The binder covers a largely helical surface of the eukaryotic protein RHTO0S03e07756g1_1, where a strip of acidic side chains leads into a less polar patch of alanines and a proline, with aromatic residues nearby.

Target sequence: MVQDAEKFAEEDELLKKKVESRNALESFAYSLKAQLSDSEGLGGKLDSSDKKTIEAEIKKVQDWIDSEGATATAEDFDEQREQLQAAVAPITAKVYSSGAGGDSSSSSGGYHDEL

Starting antibody Fv: VH: QVQLVQSGAEVKKPGASVKVSCKASGYTFTDYSMNWVRQAPRQGLEWMGMIYPERGTTRYAQKFKDRVTMTRDTSTSTVYMELSSLRSEDTAVYYCARSFASYGESKYTSYWGQGTLVTVSS VL: DIVMTQTPLSLSVTPGQPASISCRSSESVQYGISANFLYWYLHKPGQPPQLLIYLASYRASGVPDRFSGSGSGTDFTLKISRVEAEDVGVYYCMQSRGRPYTFGGGTKVEIK

Folding the sequences together gives this model.
């Protein structure tokens, strides 16, 4: 029936959004963790207290993915990513703001969640 | 420079719907969530919900969940908020507001549209 | 919903004098170890709100250093060390820890 085909298409689209949102969160967390290990990136420019703070926020998100990820919605993954970004923003800004006053870098500076 | 430009003022009757647009420029549209906030006369600010433009995922305040729809068009960098079944208490200025942070920025601030007055009168 | 309570409701300040605004949340707005999802906005007549302070204590880009935020958990303060004529408007705190995001009732600041 046409109704069954439409229902399957809607379910596929919801699943696709969930997978994409989960991948975006995982990719951002991984990218952030990699930058903390990079002596020429955040890892070489942040003090140990700041690195520990970011590491703790990454672990909190990774633990959430492990415990809630199977039942979470796309909105839940996007919310987690936005909250992680916001929580680390004041720390990462120290690195980026020291390199550019009045930053107008057109949002192409640094890493984005598409990594 | 970042700009959020909203559609013009509207006058509606009770029971109608309104769709307010917010066109973004000066930044990567899909990097930031967009919020809708309103202010009724002599009232404070009230958050209605948000949209994540990359995938169009939304979260609505429970108060508006059954009446609000937020959408976006990534090709025009525009978000929309539609409020249905309007009542007189929906008379307010409606703002779009970009979230303040995206990873990789050196300066952090938020941006708001100029506001759209929606008047609901019988 | 997290209720945000601001005091005072209004301030009338002699130019050059300090001002202090309190915001209390009904639940903690702390995320993770130390981030407080608490924001201060200034809303001037005829303009959209502008962000002053993010994450309780960080000044937004372009905001003068006479503005400072402090506090954690449930109790927060915005201070203006010396009020100027351009600081007139309604100040709001806002939290983004919970959904819905919620604002305080506002504090109107005027010049005597």
């Amino acid at each position: 029936m046409v109704q069954d085909a439409e229902k399957f298409a809607e379910e596929d689209e919801l699943l696709k959004k969930k997978v994409e949102s989960r991948n975006a969160l995982e990719s951002f967390a991984y990218s952030l963790k990699a930058q903390l290990s990079d002596s020429e990136g955040l890892g070489g420019k942040l003090d140990s207290s700041d690195k520990k703070t970011i590491e703790a926020e990454i672990k909190k998100v990774q633990d959430w993915i492990d415990s809630e990820g199977a039942t979470a919605t796309a909105e839940d993954f996007d919310e987690q990513r936005e909250q992680l970004q916001a929580a680390v923003a004041p720390i990462t800004a120290k690195v980026y703001s020291s390199g550019a006053g009045g930053d107008s870098s057109s949002s192409s500076g640094g890493y984005h969640d598409e990594l | 420079q970042v700009q959020l430009v909203q559609s013009g003022a509207e006058v509606k009757k009770p029971g109608a719907s309104v769709k307010v647009s917010c066109k973004a420029s000066g930044y990567t549209f899909t990097d930031y969530s967009m919020n809708w906030v309103r202010q009724a006369p002599r009232q404070g600010l009230e958050w209605m919900g948000m949209i994540y433009p990359e995938r169009g995922t939304t979260r609505y305040a429970q108060k508006f969940k059954d009446r609000v729809t937020m959408t976006r068009d990534t090709s025009t960098s525009t978000v929309y908020m539609e409020l249905s079944s309007l009542r007189s208490e929906d008379t307010a200025v409606y703002y779009c507001a970009r979230s303040f942070a995206s990873y990789g920025e050196s300066k952090y601030t938020s941006y708001w549209g100029q506001g759209t007055l929606v008047t609901v009168s019988s | 919903d997290i209720v945000m309570t601001q005091t005072p409701l209004s301030l009338s300040v002699t130019p050059g004098q300090p001002a202090s605004i309190s915001c209390r949340s009904s639940e903690s707005v702390q995320y993770g170890i130390s981030a407080n999802f608490l924001y201060w906005y200034l809303h001037k007549p005829g303009q959209p709100p502008q962000l002053l302070i993010y994450l309780a204590s960080y000044r937004a880009s372009g905001v003068p250093d006479r503005f400072s935020g402090s506090g954690s958990g449930t109790d927060f303060t915005l201070k203006i060390s010396r009020v100027e004529a351009e600081d007139v408007g309604v100040y709001y705190c806002m939290q983004s820890r919970g959904r819905p995001y919620t604002f305080g009732g506002g504090t109107k600041v005027e010049i005597k």

Structures and outcomes alike are computed, not measured, and each shift in binding reflects how a prediction rates that variant's interface. Antibody residues are marked heavy or light and numbered sequentially along each chain. Each round builds on the best design so far, and its changes carry forward only if they improve on it.

Does the variant with heavy Phe100Asp and light Arg99Tyr outperform the starting design at binding?

No, it is predicted to underperform badly, and no reliable bound arrangement emerges. Light Arg99 in CDR-L3 forms a salt bridge with target Glu79, which tyrosine cannot reproduce. Heavy Phe100 has no steady target contact, though it might support the shape of CDR-H3. Either change could be responsible.

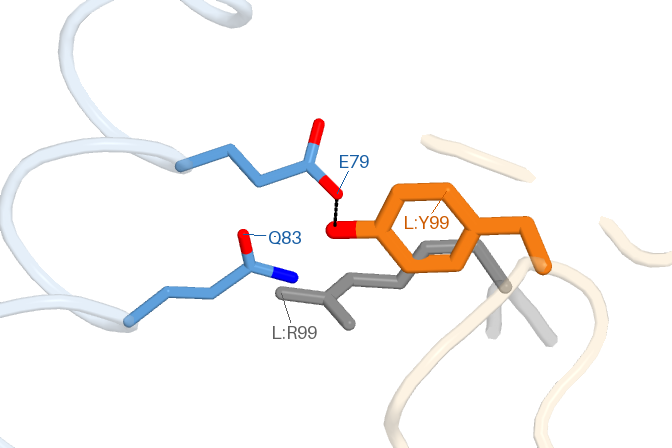
Light Arg99Tyr is shown with the old side chain in gray, the new one in orange, and target Glu79 and Gln83 in blue. Each close-up shows one of several predicted models, with close polar atoms joined by dashes; a bond that most other predictions lack is treated as absent in the text.

Is heavy Asp31Leu with light Tyr31Pro affinity-enhancing, affinity-reducing or neutral?

It is predicted to be strongly affinity-reducing, with no dependable placement on the target. Heavy Asp31 in CDR-H1 rests against target His112, while light Tyr31 in CDR-L1 lies across target Glu57, Gln83 and Ala87. Proline removes that broad ring and constrains the backbone, a plausible cost that cannot be separated from the leucine's effect.

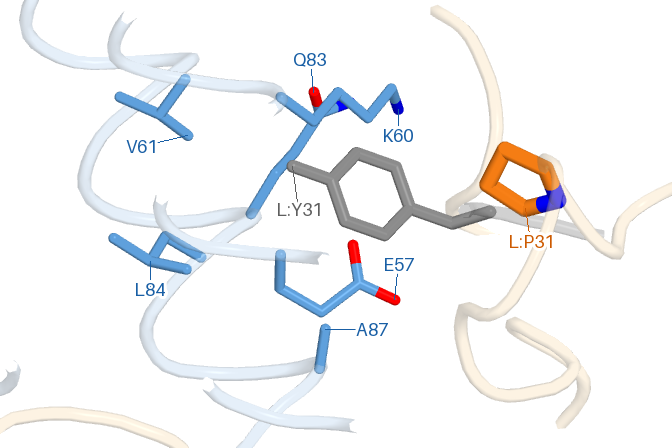
Light Tyr31Pro is laid onto the earlier design's pose, near target Glu57, Gln83 and Ala87.

Would you expect heavy Asp31Ser and light Gly32Glu to help this binder engage the target?

No, they are expected to hinder engagement severely, leaving the binding position uncertain. Serine shortens the heavy-chain side chain that meets target His112. Light Gly32 in CDR-L1 only grazes target Glu57 and Lys60, so glutamate there may crowd the loop or repel the target's acid.

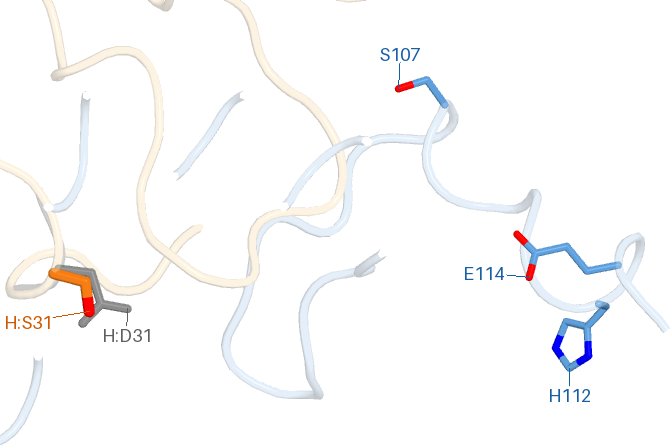
Heavy Asp31Ser appears with target Ser107, His112 and Glu114.

Does the variant with light Leu55Lys and light Arg99Val outperform the best design so far?

No, its predicted binding is far poorer, and the complex cannot be modelled with confidence. Light Leu55 in CDR-L2 makes a nonpolar contact with target Pro90, an unlikely partner for charged lysine. Valine, meanwhile, cannot keep the salt bridge from light Arg99 to target Glu79.

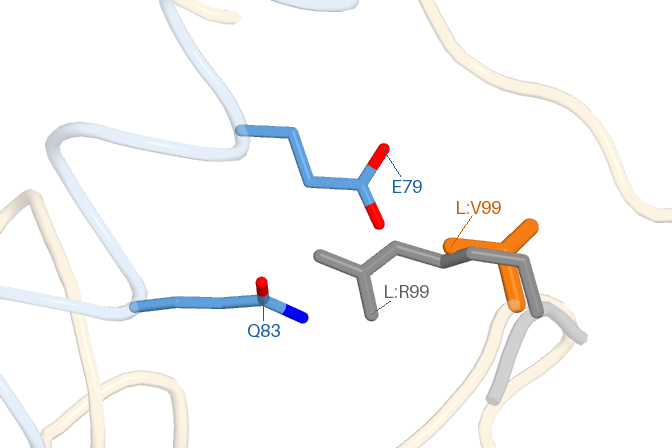
Light Arg99Val is superimposed on the earlier design's pose, beside target Glu79 and Gln83.

How would you classify heavy Ala101Tyr with heavy Gly104Lys: affinity-enhancing, affinity-reducing or neutral?

The pair is predicted to be affinity-enhancing, and both changes carry forward. These small CDR-H3 residues scarcely reach the target beforehand. Now heavy Tyr101 sits against target Ala86, heavy Lys104 lies against target Tyr96, and heavy Tyr103 gains a backbone hydrogen bond with target Thr92. The larger side chains probably fill unused space, though neither can be credited alone.

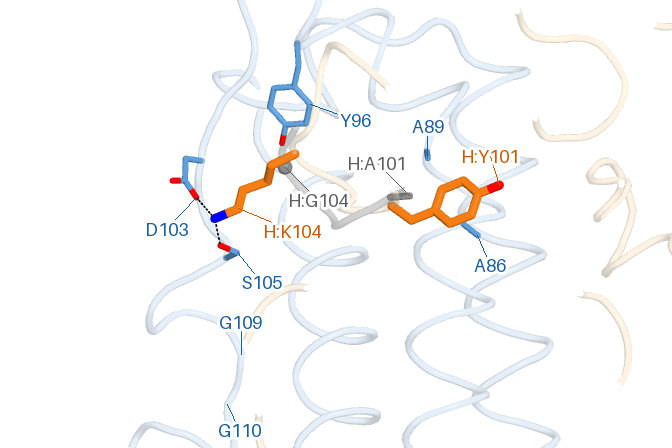
Heavy Gly104Lys and Ala101Tyr are shown with target Ala86, Ala89 and Tyr96.

Should heavy Ser33Asn and heavy Ser99Arg help the binder engage?

No, modelled engagement suffers greatly, and no convincing complex results. Heavy Ser33 in CDR-H1 hydrogen-bonds to target Glu82, which heavy Ser99 in CDR-H3 just brushes. Arginine would complement the glutamate's charge, but there may be too little room for one or both larger side chains.

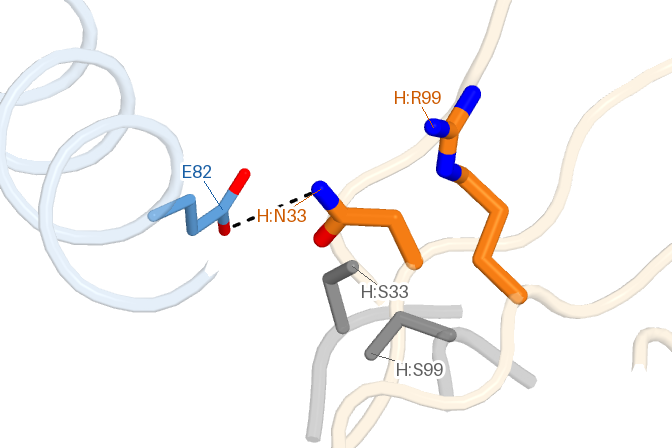
Heavy Ser99Arg and Ser33Asn appear beside target Glu82.

With heavy Tyr52Phe and heavy Tyr101Phe, does the binder outperform the best design so far?

Yes, it is predicted to bind better, and both changes are kept. Each removes a hydroxyl and preserves a ring. In CDR-H2, heavy Phe52 gives up a hydrogen bond to target Glu82 but touches target Glu79 as well as Asp78 and Glu82. Heavy Phe101 reaches target Ala89 in addition to Ala86. Broader packing seems to outweigh the lost bonding, which also includes a hydrogen bond from heavy Arg55 to target Ser21.

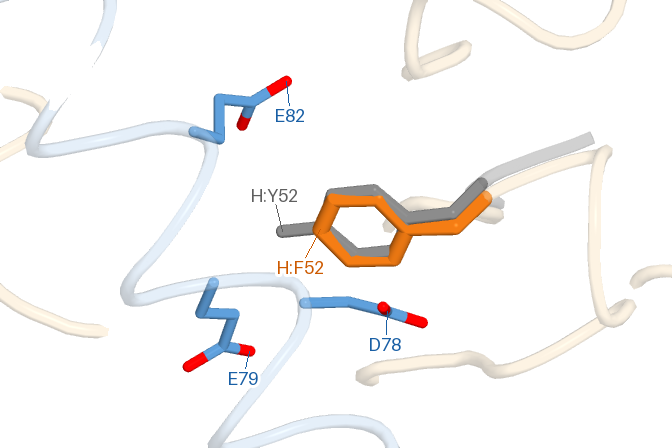
Heavy Tyr52Phe is shown with target Asp78, Glu79 and Glu82.

Does heavy Arg55His with light Arg99Asn count as affinity-enhancing, affinity-reducing or neutral?

It is sharply affinity-reducing in the prediction, which finds no trustworthy binding position. Heavy Arg55 in CDR-H2 contacts target Lys17, Glu20 and Ser21 and forms a salt bridge with target Asp78, while light Arg99 pairs with target Glu79. Shorter, largely uncharged replacements probably serve this acidic strip poorly.

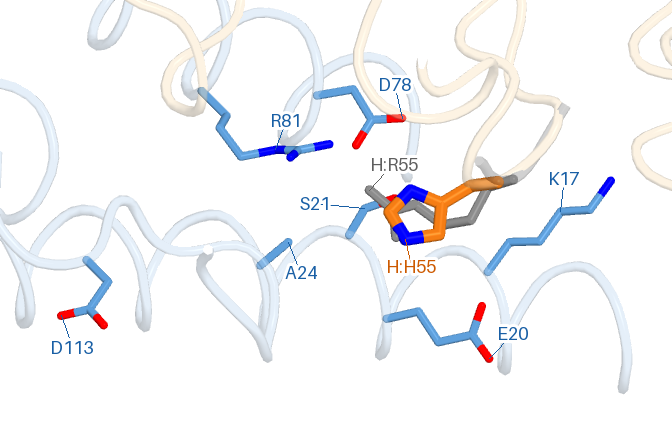
Heavy Arg55His appears among target Lys17, Glu20, Ser21, Asp78 and Arg81.

Would you expect heavy Phe101Ile and light Arg99His to improve engagement?

No, they are predicted to hinder it. Heavy Ile101 keeps the contact with target Ala86 but loses Ala89, and light His99 offers target Glu79 a hydrogen bond in place of a salt bridge. The binder shifts, and a new hydrogen bond from heavy Tyr103 to target Gln35 apparently fails to compensate.

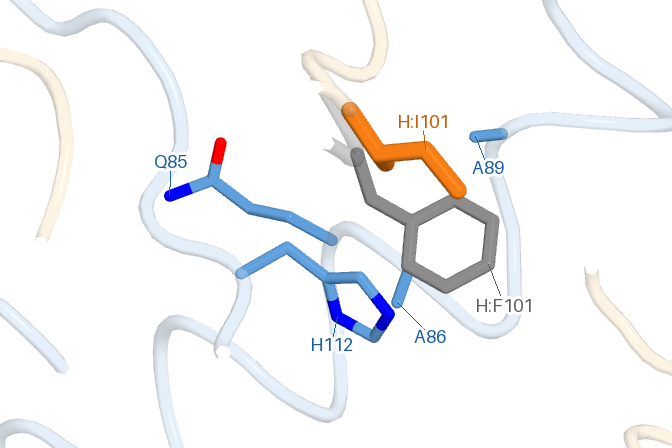
Heavy Phe101Ile is shown with target Gln85, Ala86 and Ala89.

Does the variant with heavy Thr57Asn and heavy Ser102Tyr outperform the best design so far?

Yes, it outperforms in modelled binding, and both changes carry forward. Their own contacts explain little. In CDR-H2, heavy Asn57 touches target Ala74 and Glu75 and hydrogen-bonds to target Asp78, just as threonine does. Heavy Tyr102 in CDR-H3, like serine, only skims the surface. The benefit may be indirect: heavy Arg55 regains its hydrogen bond to target Ser21, heavy Phe101 reaches target Gln85, and heavy Tyr103 hydrogen-bonds to target Gln35.

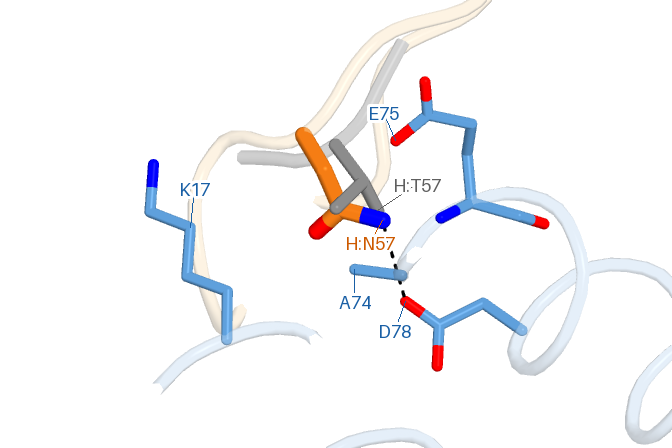
Heavy Thr57Asn appears with target Ala74, Glu75 and Asp78.

Is heavy Arg59Lys with light Ala35Val affinity-enhancing, affinity-reducing or neutral?

It is about neutral for predicted affinity, so neither change is kept. In CDR-H2, lysine preserves arginine's salt bridges to target Asp76 and Glu79 and adds packing against target Glu75 and Glu79. In CDR-L1, valine meets target Ala87 as alanine does. Both retain the original chemistry, which probably explains the tolerance.

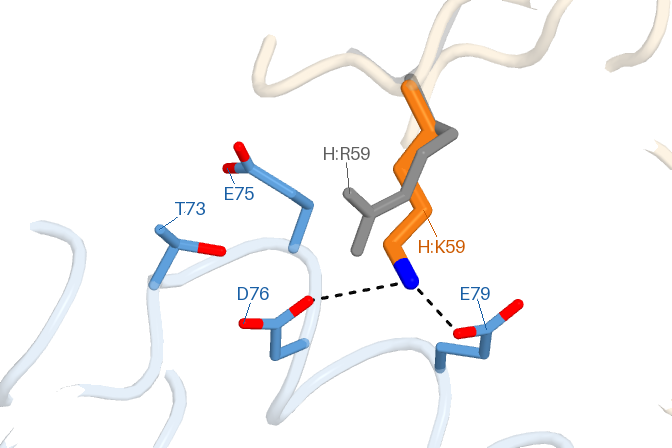
Heavy Arg59Lys is shown beside target Glu75, Asp76 and Glu79.

Would heavy Phe52His and light Tyr58Ser help the binder engage the target?

No, they are expected to hinder it greatly. Heavy His52 hydrogen-bonds to target Glu82 but loses phenylalanine's packing along the acidic strip, and light Ser58 in CDR-L2 loses tyrosine's contact with target Pro90. Heavy Ser33 also loses its bond to target Glu82, and heavy Arg55 and Asn57 lose some packing. New polar contacts, including a salt bridge from light Arg99 to target Glu82, seem a poor exchange.

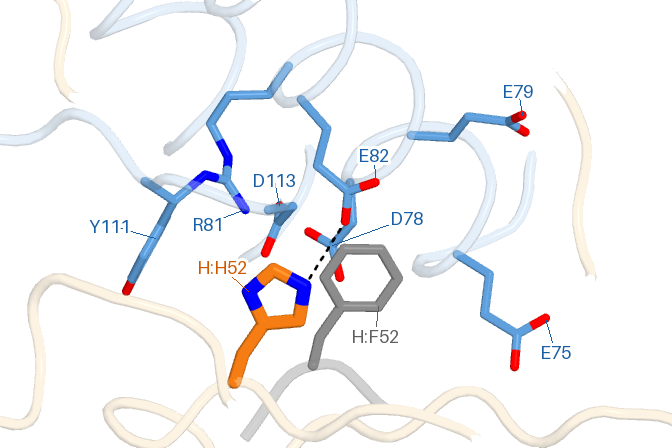
Heavy Phe52His appears with target Asp78, Glu79 and Glu82.

Does the variant with heavy Arg59Lys and light Arg97Thr outperform the best design so far?

No, it is predicted to underperform. Heavy Lys59 again keeps its salt bridges, and its earlier neutral showing points suspicion toward the CDR-L3 change. Light Arg97 sits near the like charge of target Lys60, so replacing it might seem helpful. Yet threonine only brushes target Gln83, and heavy Phe101 loses contact with target Gln85. These contacts do not clearly explain the decline.

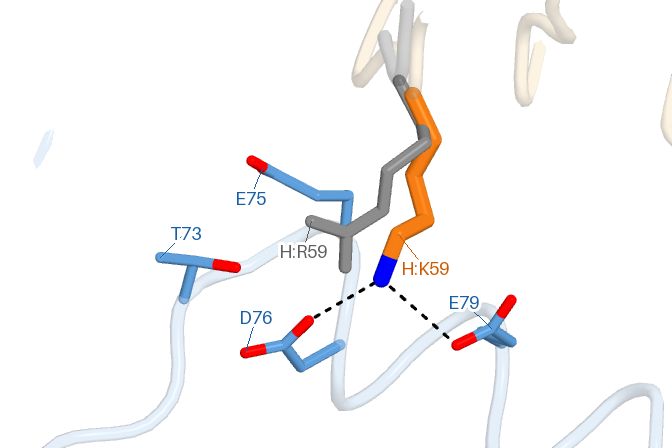
Heavy Arg59Lys is shown with target Thr73, Glu75, Asp76 and Glu79.

How would you classify the effect of heavy Thr58Ala and heavy Ser99Asp on affinity?

The computed effect is roughly neutral, and neither is adopted. Heavy position 58 in CDR-H2 hardly meets target Glu75 with either side chain. Heavy Ser99 by now hydrogen-bonds to target Glu82, whereas aspartate makes no lasting contact. Heavy Phe101 also loses target Gln85, suggesting that both this contact and the serine's bond are dispensable.

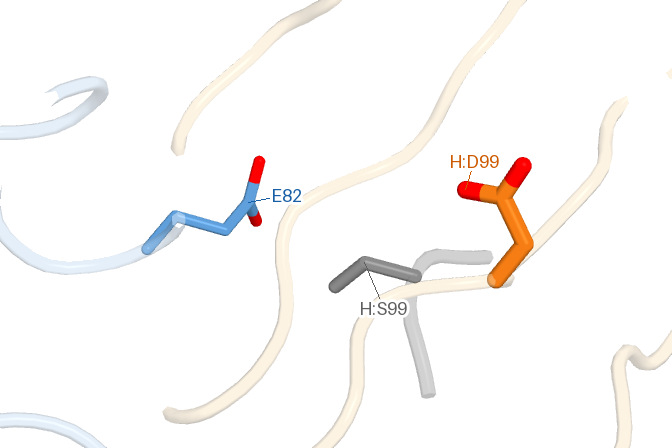
Heavy Ser99Asp appears near target Glu82.

Would you expect heavy Arg55Gly and light Ile33Ser to aid engagement?

No, predicted engagement is much poorer, and the binder shifts position. Glycine gives up the arginine's network, including its salt bridge to target Asp78, and merely grazes target Lys17. Light Ile33 in CDR-L1 rests on target Thr53 and makes a backbone hydrogen bond with target Glu57, but serine keeps only a faint touch on the latter. Both losses plausibly contribute.

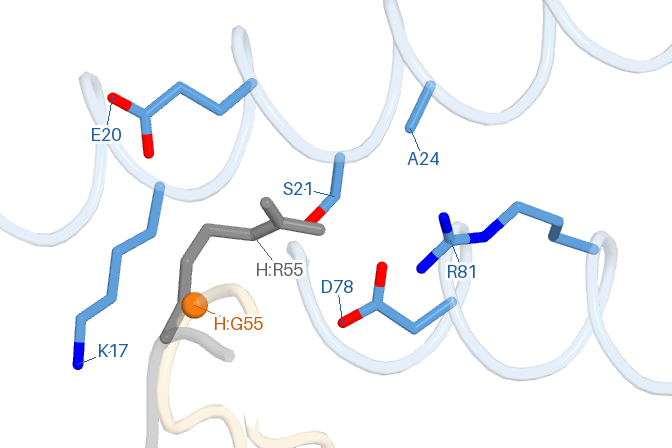
Heavy Arg55Gly is shown among target Lys17, Glu20, Ser21 and Asp78.

Does the variant with heavy Tyr103Gln and light Ala35Gly outperform the best design so far?

No, it falls far behind in predicted binding and cannot be placed reliably. Heavy Tyr103 in CDR-H3 nestles against target Phe28, Leu32 and Gln35, hydrogen-bonds to target Gln35 and Glu114, and makes backbone hydrogen bonds with target Gln85 and Thr92. Glutamine probably cannot replace the ring's packing, while glycine removes the methyl group that meets target Ala87. Their separate costs are unknown.

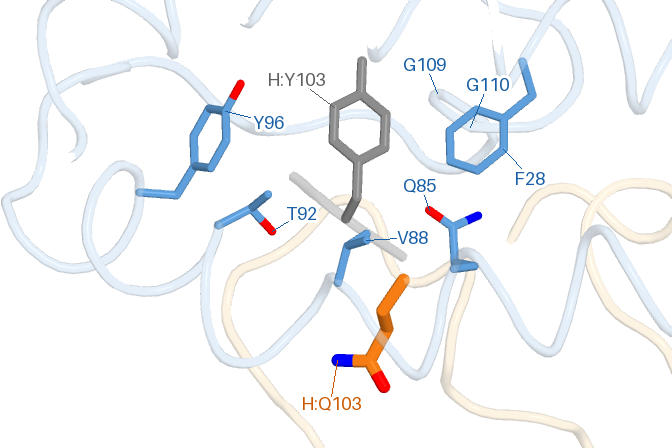
Heavy Tyr103Gln is laid onto the earlier design's pose, near target Phe28, Gln85, Thr92 and Tyr96.

The best design overall carries heavy Tyr52Phe, Thr57Asn, Ala101Phe, Ser102Tyr and Gly104Lys, with the light chain unchanged. It is predicted to bind far better than the starting design, and its interface is modelled with confidence.

Final sequence: VH: QVQLVQSGAEVKKPGASVKVSCKASGYTFTDYSMNWVRQAPRQGLEWMGMIFPERGNTRYAQKFKDRVTMTRDTSTSTVYMELSSLRSEDTAVYYCARSFFYYKESKYTSYWGQGTLVTVSS VL: DIVMTQTPLSLSVTPGQPASISCRSSESVQYGISANFLYWYLHKPGQPPQLLIYLASYRASGVPDRFSGSGSGTDFTLKISRVEAEDVGVYYCMQSRGRPYTFGGGTKVEIK

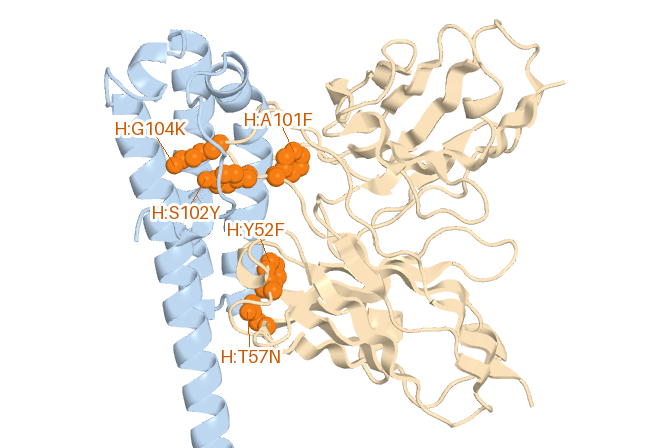
The whole final complex shows the target in pale blue and the binder in pale orange, with orange spheres marking side chains that differ from the start.

Along the target's acidic strip, the predictions favor long, positive side chains: heavy Arg55 for target Asp78, light Arg99 for target Glu79, and arginine or lysine at heavy 59 for target Asp76 and Glu79. Beside these, they favor phenylalanine at heavy 52 and compact hydrogen-bonding residues at heavy 33 and 57.

On the less polar surface, they favor substantial CDR-H3 side chains: heavy Phe101 over target Ala86 and Ala89, heavy Tyr103 against target Phe28 and Leu32, and heavy Lys104 along target Tyr96. Light Tyr31, Ile33, Ala35 and Phe37 add aromatic or nonpolar contacts, while light Leu55 and Tyr58 cover target Pro90.

The predictions disfavor designs that remove positive charge facing the acids, trade packing side chains for polar ones, or enlarge heavy Ser33 and Ser99 together. Because the changes come in pairs, these overall patterns are better supported than the verdict on any single residue.